Engineer: The target is a DNA methyltransferase from the Terrabacteria group, possibly just one domain of it.

Target sequence: MNRKTLFNRYLLNLTEVARRGDAREESFYTSLEDLLEQVAQATGRAHVHVTTLPKSTEAGNPDFRLWNGTDSIIGYIEAKNPVQENLDHIETSEQLHRYRWTFPNLILTNFLEFRLYRDGELVDSVLAARPYVLNQLRAAPPLENADKLWDLLERALAESK

Starting minibinder, 83 residues: SMELEKQLEELMEKLDEQMDEIAEQFKNKGKSKEELYKFLKKWFDDQAIVKVEDFKEKGYDPEEVKNALKKFFREVIEEKLNQ

Co-folded model of the target and the binder:
Amino acid sequence: MNRKTLFNRYLLNLTEVARRGDAREESFYTSLEDLLEQVAQATGRAHVHVTTLPKSTEAGNPDFRLWNGTDSIIGYIEAKNPVQENLDHIETSEQLHRYRWTFPNLILTNFLEFRLYRDGELVDSVLAARPYVLNQLRAAPPLENADKLWDLLERALAESK
Amino acid sequence: SMELEKQLEELMEKLDEQMDEIAEQFKNKGKSKEELYKFLKKWFDDQAIVKVEDFKEKGYDPEEVKNALKKFFREVIEEKLNQ
Repeated sequence: MNRKTLFNRYLLNLTEVARRGDAREESFYTSLEDLLEQVAQATGRAHVHVTTLPKSTEAGNPDFRLWNGTDSIIGYIEAKNPVQENLDHIETSEQLHRYRWTFPNLILTNFLEFRLYRDGELVDSVLAARPYVLNQLRAAPPLENADKLWDLLERALAESK
Repeated sequence: SMELEKQLEELMEKLDEQMDEIAEQFKNKGKSKEELYKFLKKWFDDQAIVKVEDFKEKGYDPEEVKNALKKFFREVIEEKLNQ
């Protein structure tokens, strides 16, 4: 399966979830888990697992953990509802600042834009699709930047040195 | 086959409805016909990539599906731009 097919299936899945009514942030988690597992398999990293972290309420844990399947954490993901179209406010929040400097490999996403941080610094950012198409037009947003998204996700799934 | 034709008709009806909704939104926002065409073409091509693969996985000829979807787009696009 090629990159464009994989990413467009992801975007269609997000759209189906969004169209079902009272979607909340966690309603989209399965779509992202499926995407990451498929990229992991396609890049020879079938041993990598995506785990939704349990019930972080006020403790400040990110929503997802990337694990090598044996003994090492690869990184974390903080996900926001796609209606949060501007991640700049999230990026500058106290919570995200703490995450960036606590976790050496972190993704911030609203499921459509992905920002990769390494050791607290932003090292890559990709807009895969326009949130307004999903939120306002209630349609599958056209895919953008497929190769850059692939490269970002592959870097995120790679084990650190 | 008759089953393929039936499934393609159902898909095309859904795509037609979605294209109508998009065109209405673009009209309400004052977007030009050129903006609408560029959006619908990209949107439709992205839909087609997934649907062609879905039908291939069911055992249908992907080129037959691809050609049918291209024909459908050509037949309806002028109507969407002018509504």

Where is the site?

Analyst: It spans target helix residues from K4 to R19 and from Y132 to L137, plus a loop from A139 to L143. The binder's first two helices cover it. All structures and outcomes here are computed, with each mutation's effect inferred from prediction rather than measured.

Engineer: Binder Q18, in helix 1, only grazes target R19. Does Q18→E improve, impair or maintain binding?

Analyst: It likely improves it, and this becomes the working design. E18 forms a salt bridge with R19, so the gain plausibly comes from pairing opposite charges.

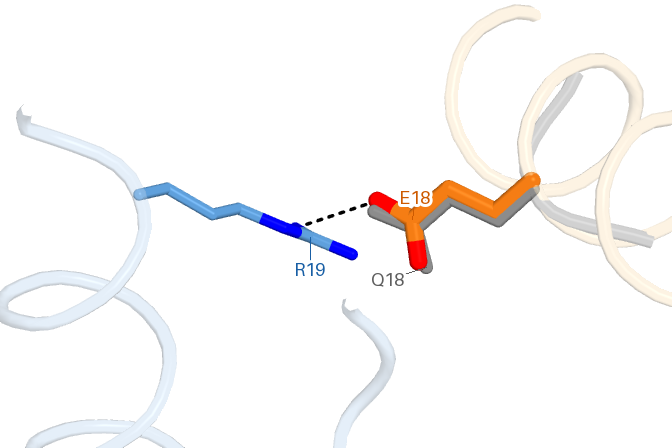
Q18→E beside target R19, with the old side chain gray, the new one orange and target residues blue. In every panel, a dashed line is a polar contact in that particular model; only those that persist from model to model count as bonds in the text.

Engineer: Binder Q25, in helix 1, rests against target L137 and hydrogen-bonds to its backbone. Does Q25→R make a weaker binder?

Analyst: It is predicted to be about equivalent, so Q25 stays. Arginine keeps both contacts and reaches target R138, while binder F26 meets L137. Repulsion from R138 may cancel the extra packing.

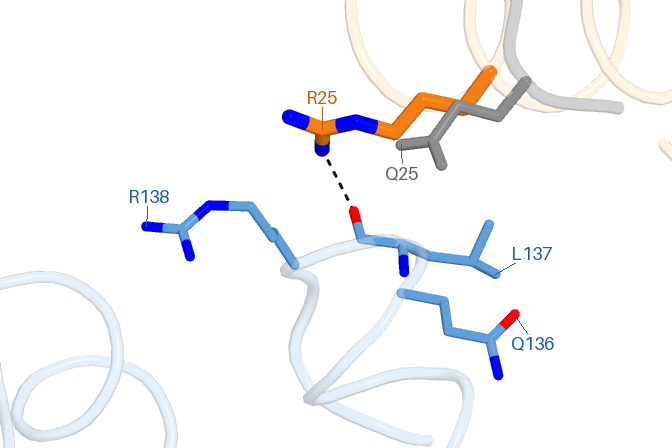
Q25→R with target Q136, L137 and R138.

Engineer: Binder E18 pairs with target R19. Does E18→S gain or lose affinity against the working design?

Analyst: It loses a great deal of predicted affinity. Serine, short and uncharged, makes no lasting contact, which supports the value of the salt bridge.

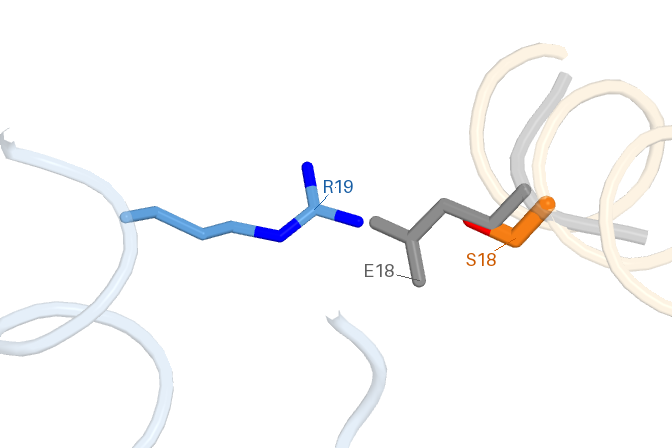
E18→S with target R19.

Engineer: Binder E53, in helix 2, lies against target T5. Is E53→W bad news for binding?

Analyst: Yes, very bad in the prediction. The binder can't be placed reliably, so there are no contacts to interpret. Tryptophan's bulk or the lost charge could be responsible.

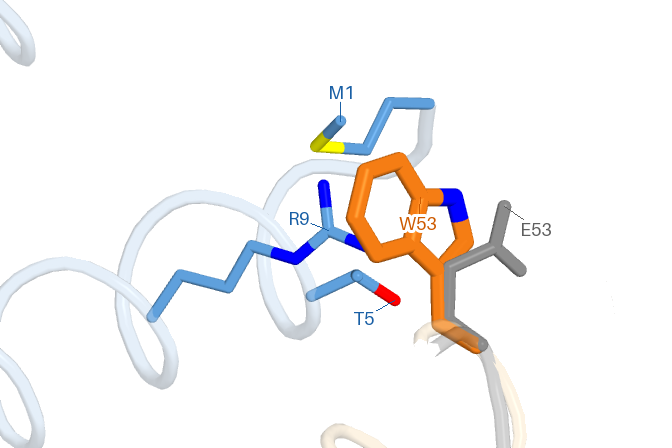
E53→W laid onto the earlier design's pose, with target M1, T5 and R9.

Engineer: In binder helix 2, I49 touches target K4 and T5, E53 touches T5, and E57 forms a salt bridge with R9. What does I49→L + E53→D + E57→K do to binding?

Analyst: It likely improves it, and all three enter the working design. L49 touches only K4. D53 keeps T5 and gains a salt bridge with R9, while K57 puts a positive charge near that arginine. The new bridge may outweigh the lost one, but no mutation can be credited alone.

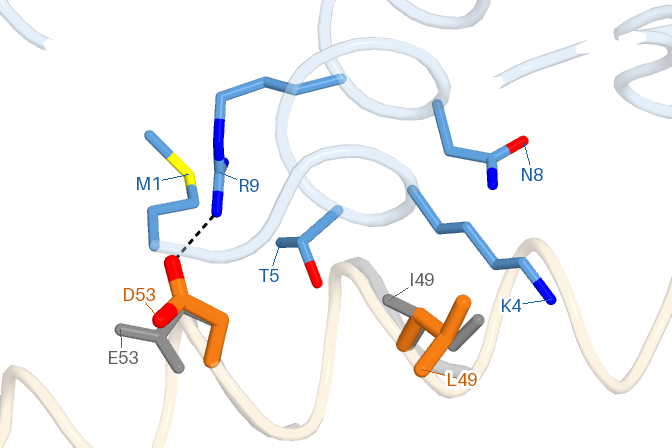
I49→L and E53→D with target K4, T5, N8 and R9.

Engineer: Binder Q25 contacts target L137, and L49 contacts K4. Binder K42, in helix 2, leans on target P142 and hydrogen-bonds to the L143 backbone. Is Q25→L + K42→L + L49→M a weaker binder?

Analyst: Yes, it is predicted to be much weaker. The leucines still touch L137 and P142, M49 adds T5, and binder F26 meets L137. But leucine side chains cannot hydrogen-bond, and both bonds to the target backbone disappear. That may explain the drop, though these mutations can't be separated here.

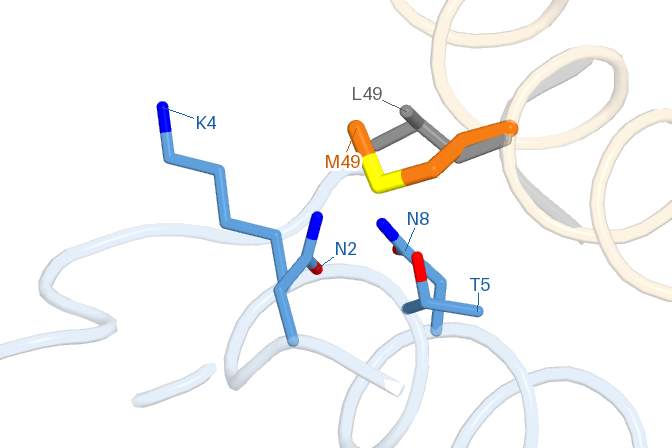
L49→M with target N2, K4, T5 and N8.

Engineer: Binder D46, in helix 2, sits against target N8 and hydrogen-bonds to the L143 backbone. Does D46→N gain or lose affinity?

Analyst: Predicted affinity falls sharply. N46 still touches N8, but both it and binder K42 lose their bonds to L143. Aspartate's carboxylate may accept a backbone hydrogen bond while also holding the lysine in place, which a neutral amide would do less well.

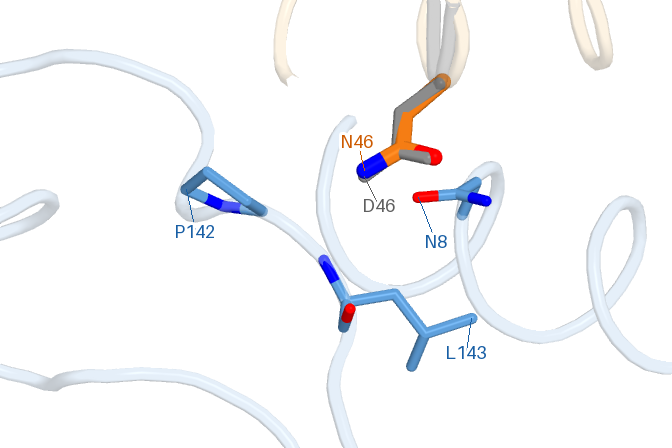
D46→N with target N8, P142 and L143.

Engineer: Binder D54, in helix 2, forms a salt bridge with target R9. Is D54→E bad news?

Analyst: Yes, the prediction is far worse. E54 hardly reaches R9 despite having the same charge. Its extra methylene probably carries the carboxylate out of position.

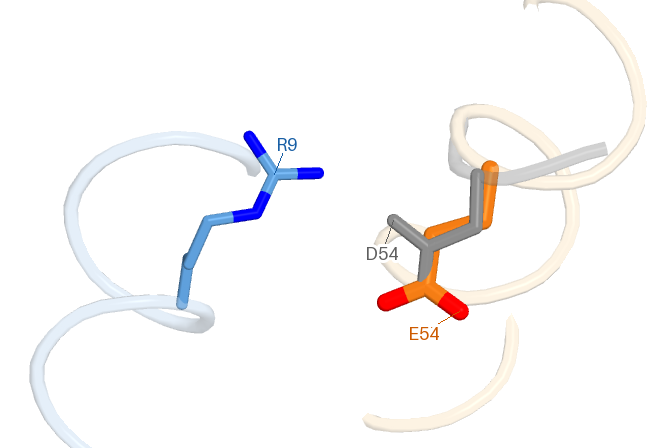
D54→E with target R9.

Engineer: Back at binder D46, which contacts target N8 and L143, does D46→E improve, impair or maintain binding?

Analyst: It likely impairs it severely. E46 keeps both contacts and adds P142, while binder E18 and L49 pick up packing on target R19 and T5. Binder Q25 does lose its bond to L137. The contacts don't clearly explain so large a drop, though the longer side chain may nudge the helices out of alignment.

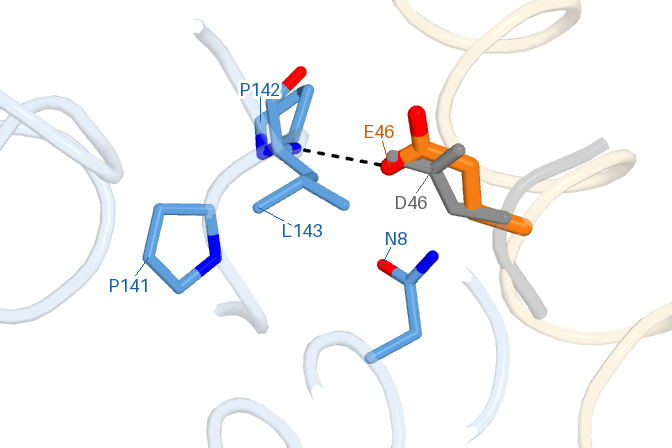
D46→E with target N8, P141, P142 and L143.

Engineer: Binder F39, in helix 2, nestles against target V133, L137 and P142. Does F39→H weaken the binder?

Analyst: Yes, greatly, according to the prediction, and no dependable binding arrangement emerges. Histidine is smaller and more polar, presumably a poor match for three nonpolar partners.

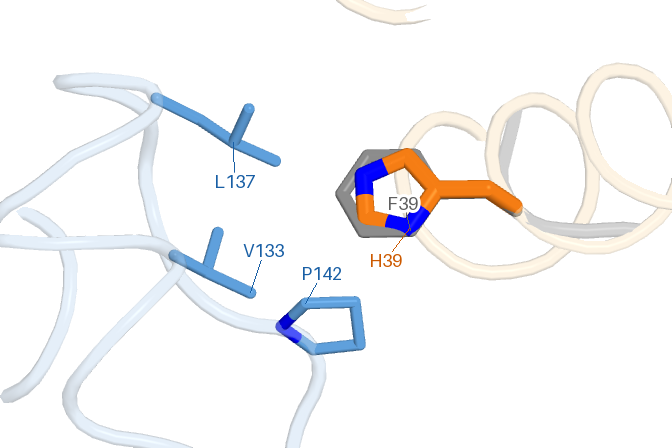
F39→H laid onto the earlier design's pose, with target V133, L137 and P142.

Engineer: Binder K42 contacts target P142 and the L143 backbone. Does K42→L alone gain or lose affinity?

Analyst: It loses heavily in predicted affinity. The binder shifts, L42 has no consistent partner, binder Q25 loses its bond to L137, and F39 comes away from that residue too. Lysine's hydrogen bond seems to help anchor the binder, and this mutation could account for the drop in the earlier design containing it.

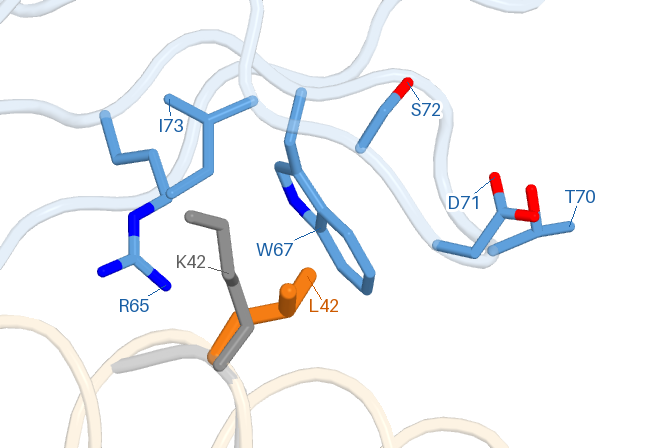
K42→L with the old binder laid onto the new pose, near target R65, W67 and T70 through I73.

Engineer: Binder F39 covers target V133, L137 and P142. Is F39→Y bad news?

Analyst: Yes, computed binding is far poorer, and the binder's placement is again uncertain. Tyrosine adds only a hydroxyl, which may be crowded or buried without a partner. Together with histidine, it suggests this patch prefers a wholly nonpolar ring.

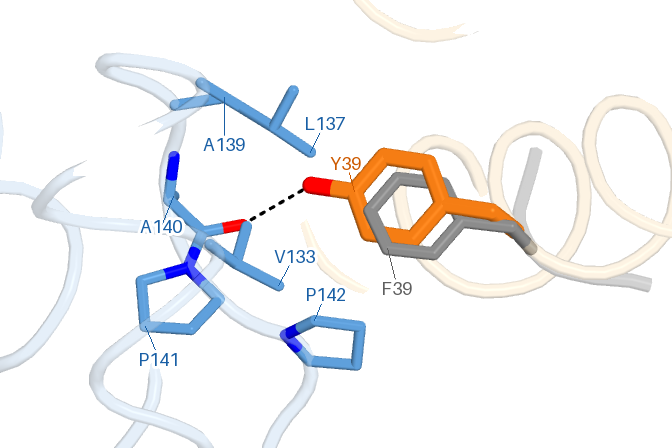
F39→Y with target V133, L137 and A139 through P142.

Engineer: Binder D54 pairs with target R9. What effect should D54→Q have on binding?

Analyst: It likely impairs it badly. Q54 keeps no stable contact with the target. Glutamine is both longer and neutral, so with the glutamate result, this position appears to need aspartate's short reach and probably its charge.

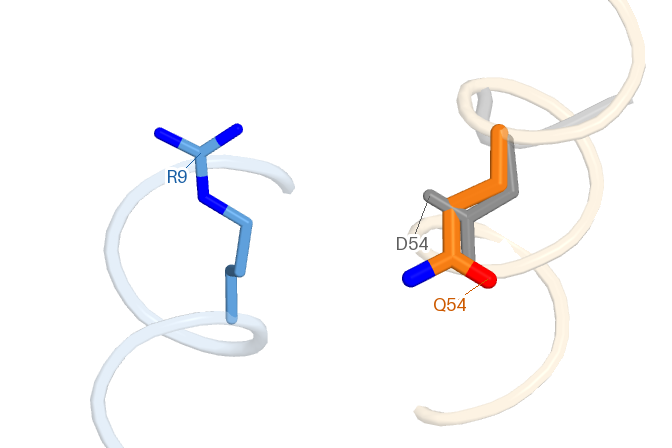
D54→Q with target R9.

Engineer: Binder V50, in helix 2, fits against target N8, R9 and L12. Does V50→L give a weaker binder?

Analyst: Yes, far weaker in the prediction, with no trustworthy placement on the target. Leucine is also hydrophobic, so the likelier problem is that its larger, differently branched side chain doesn't fit.

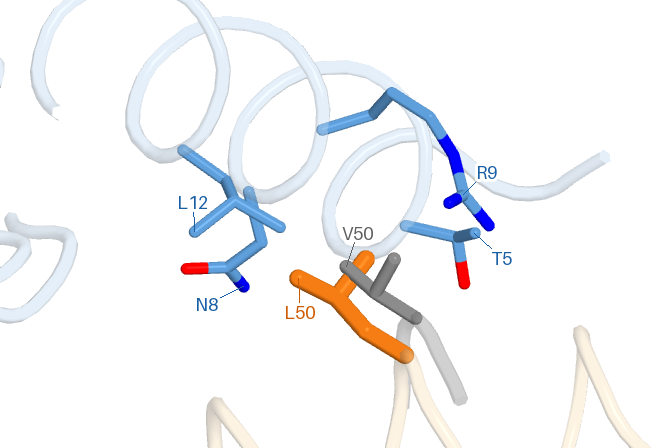
V50→L with target T5, N8, R9 and L12.

Engineer: Binder Q25 touches target L137 and bonds to its backbone. Does Q25→F gain or lose affinity?

Analyst: It gains predicted affinity and becomes the working design. F25 gives up the hydrogen bond but lies against target Y132, Q136 and L137. Binder I22 moves from A139 to L137, and V50 loses L12. The ring's broader packing probably more than repays the lost bond.

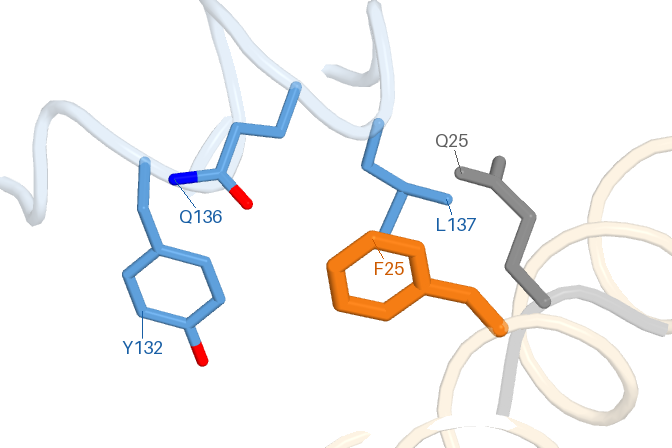
Q25→F with target Y132, Q136 and L137.

Engineer: Which design is best overall?

Analyst: The one carrying Q18→E + Q25→F + I49→L + E53→D + E57→K. It is predicted to bind far better than the start, with a confidently modelled interface.

Final sequence: SMELEKQLEELMEKLDEEMDEIAEFFKNKGKSKEELYKFLKKWFDDQALVKVDDFKKKGYDPEEVKNALKKFFREVIEEKLNQ

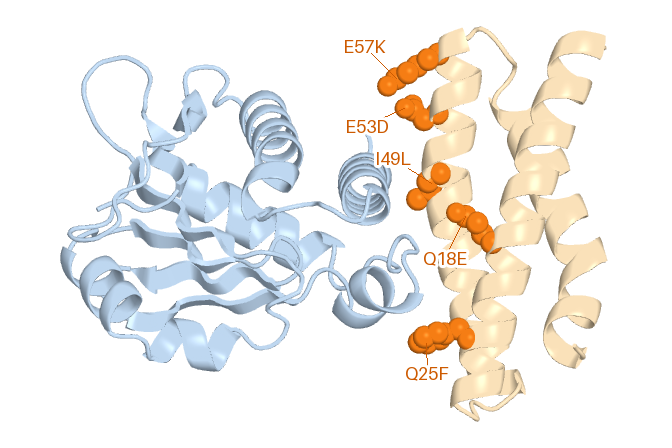
The final complex, with the target pale blue, the binder pale orange and side chains that differ from the start as orange spheres.

Engineer: What does this target want from a binder?

Analyst: The predictions favor phenylalanine at binder positions 25 and 39, covering the patch around target L137 with I22 alongside. They favor K42 and D46 for hydrogen bonds to the target's L143 backbone, and a compact V50 against N8 and R9. The target's arginines suit acidic partners: E18 for R19, and D54, probably helped by D53, for R9. L49 and K57 arrive only alongside D53, so their own value is unknown.

The predictions disfavor polar rings at 39, leucine at 42 or 50, tryptophan at 53 and serine at 18. At 46 and 54, avoid even close relatives of aspartate, since keeping the charge doesn't make up for changing the length.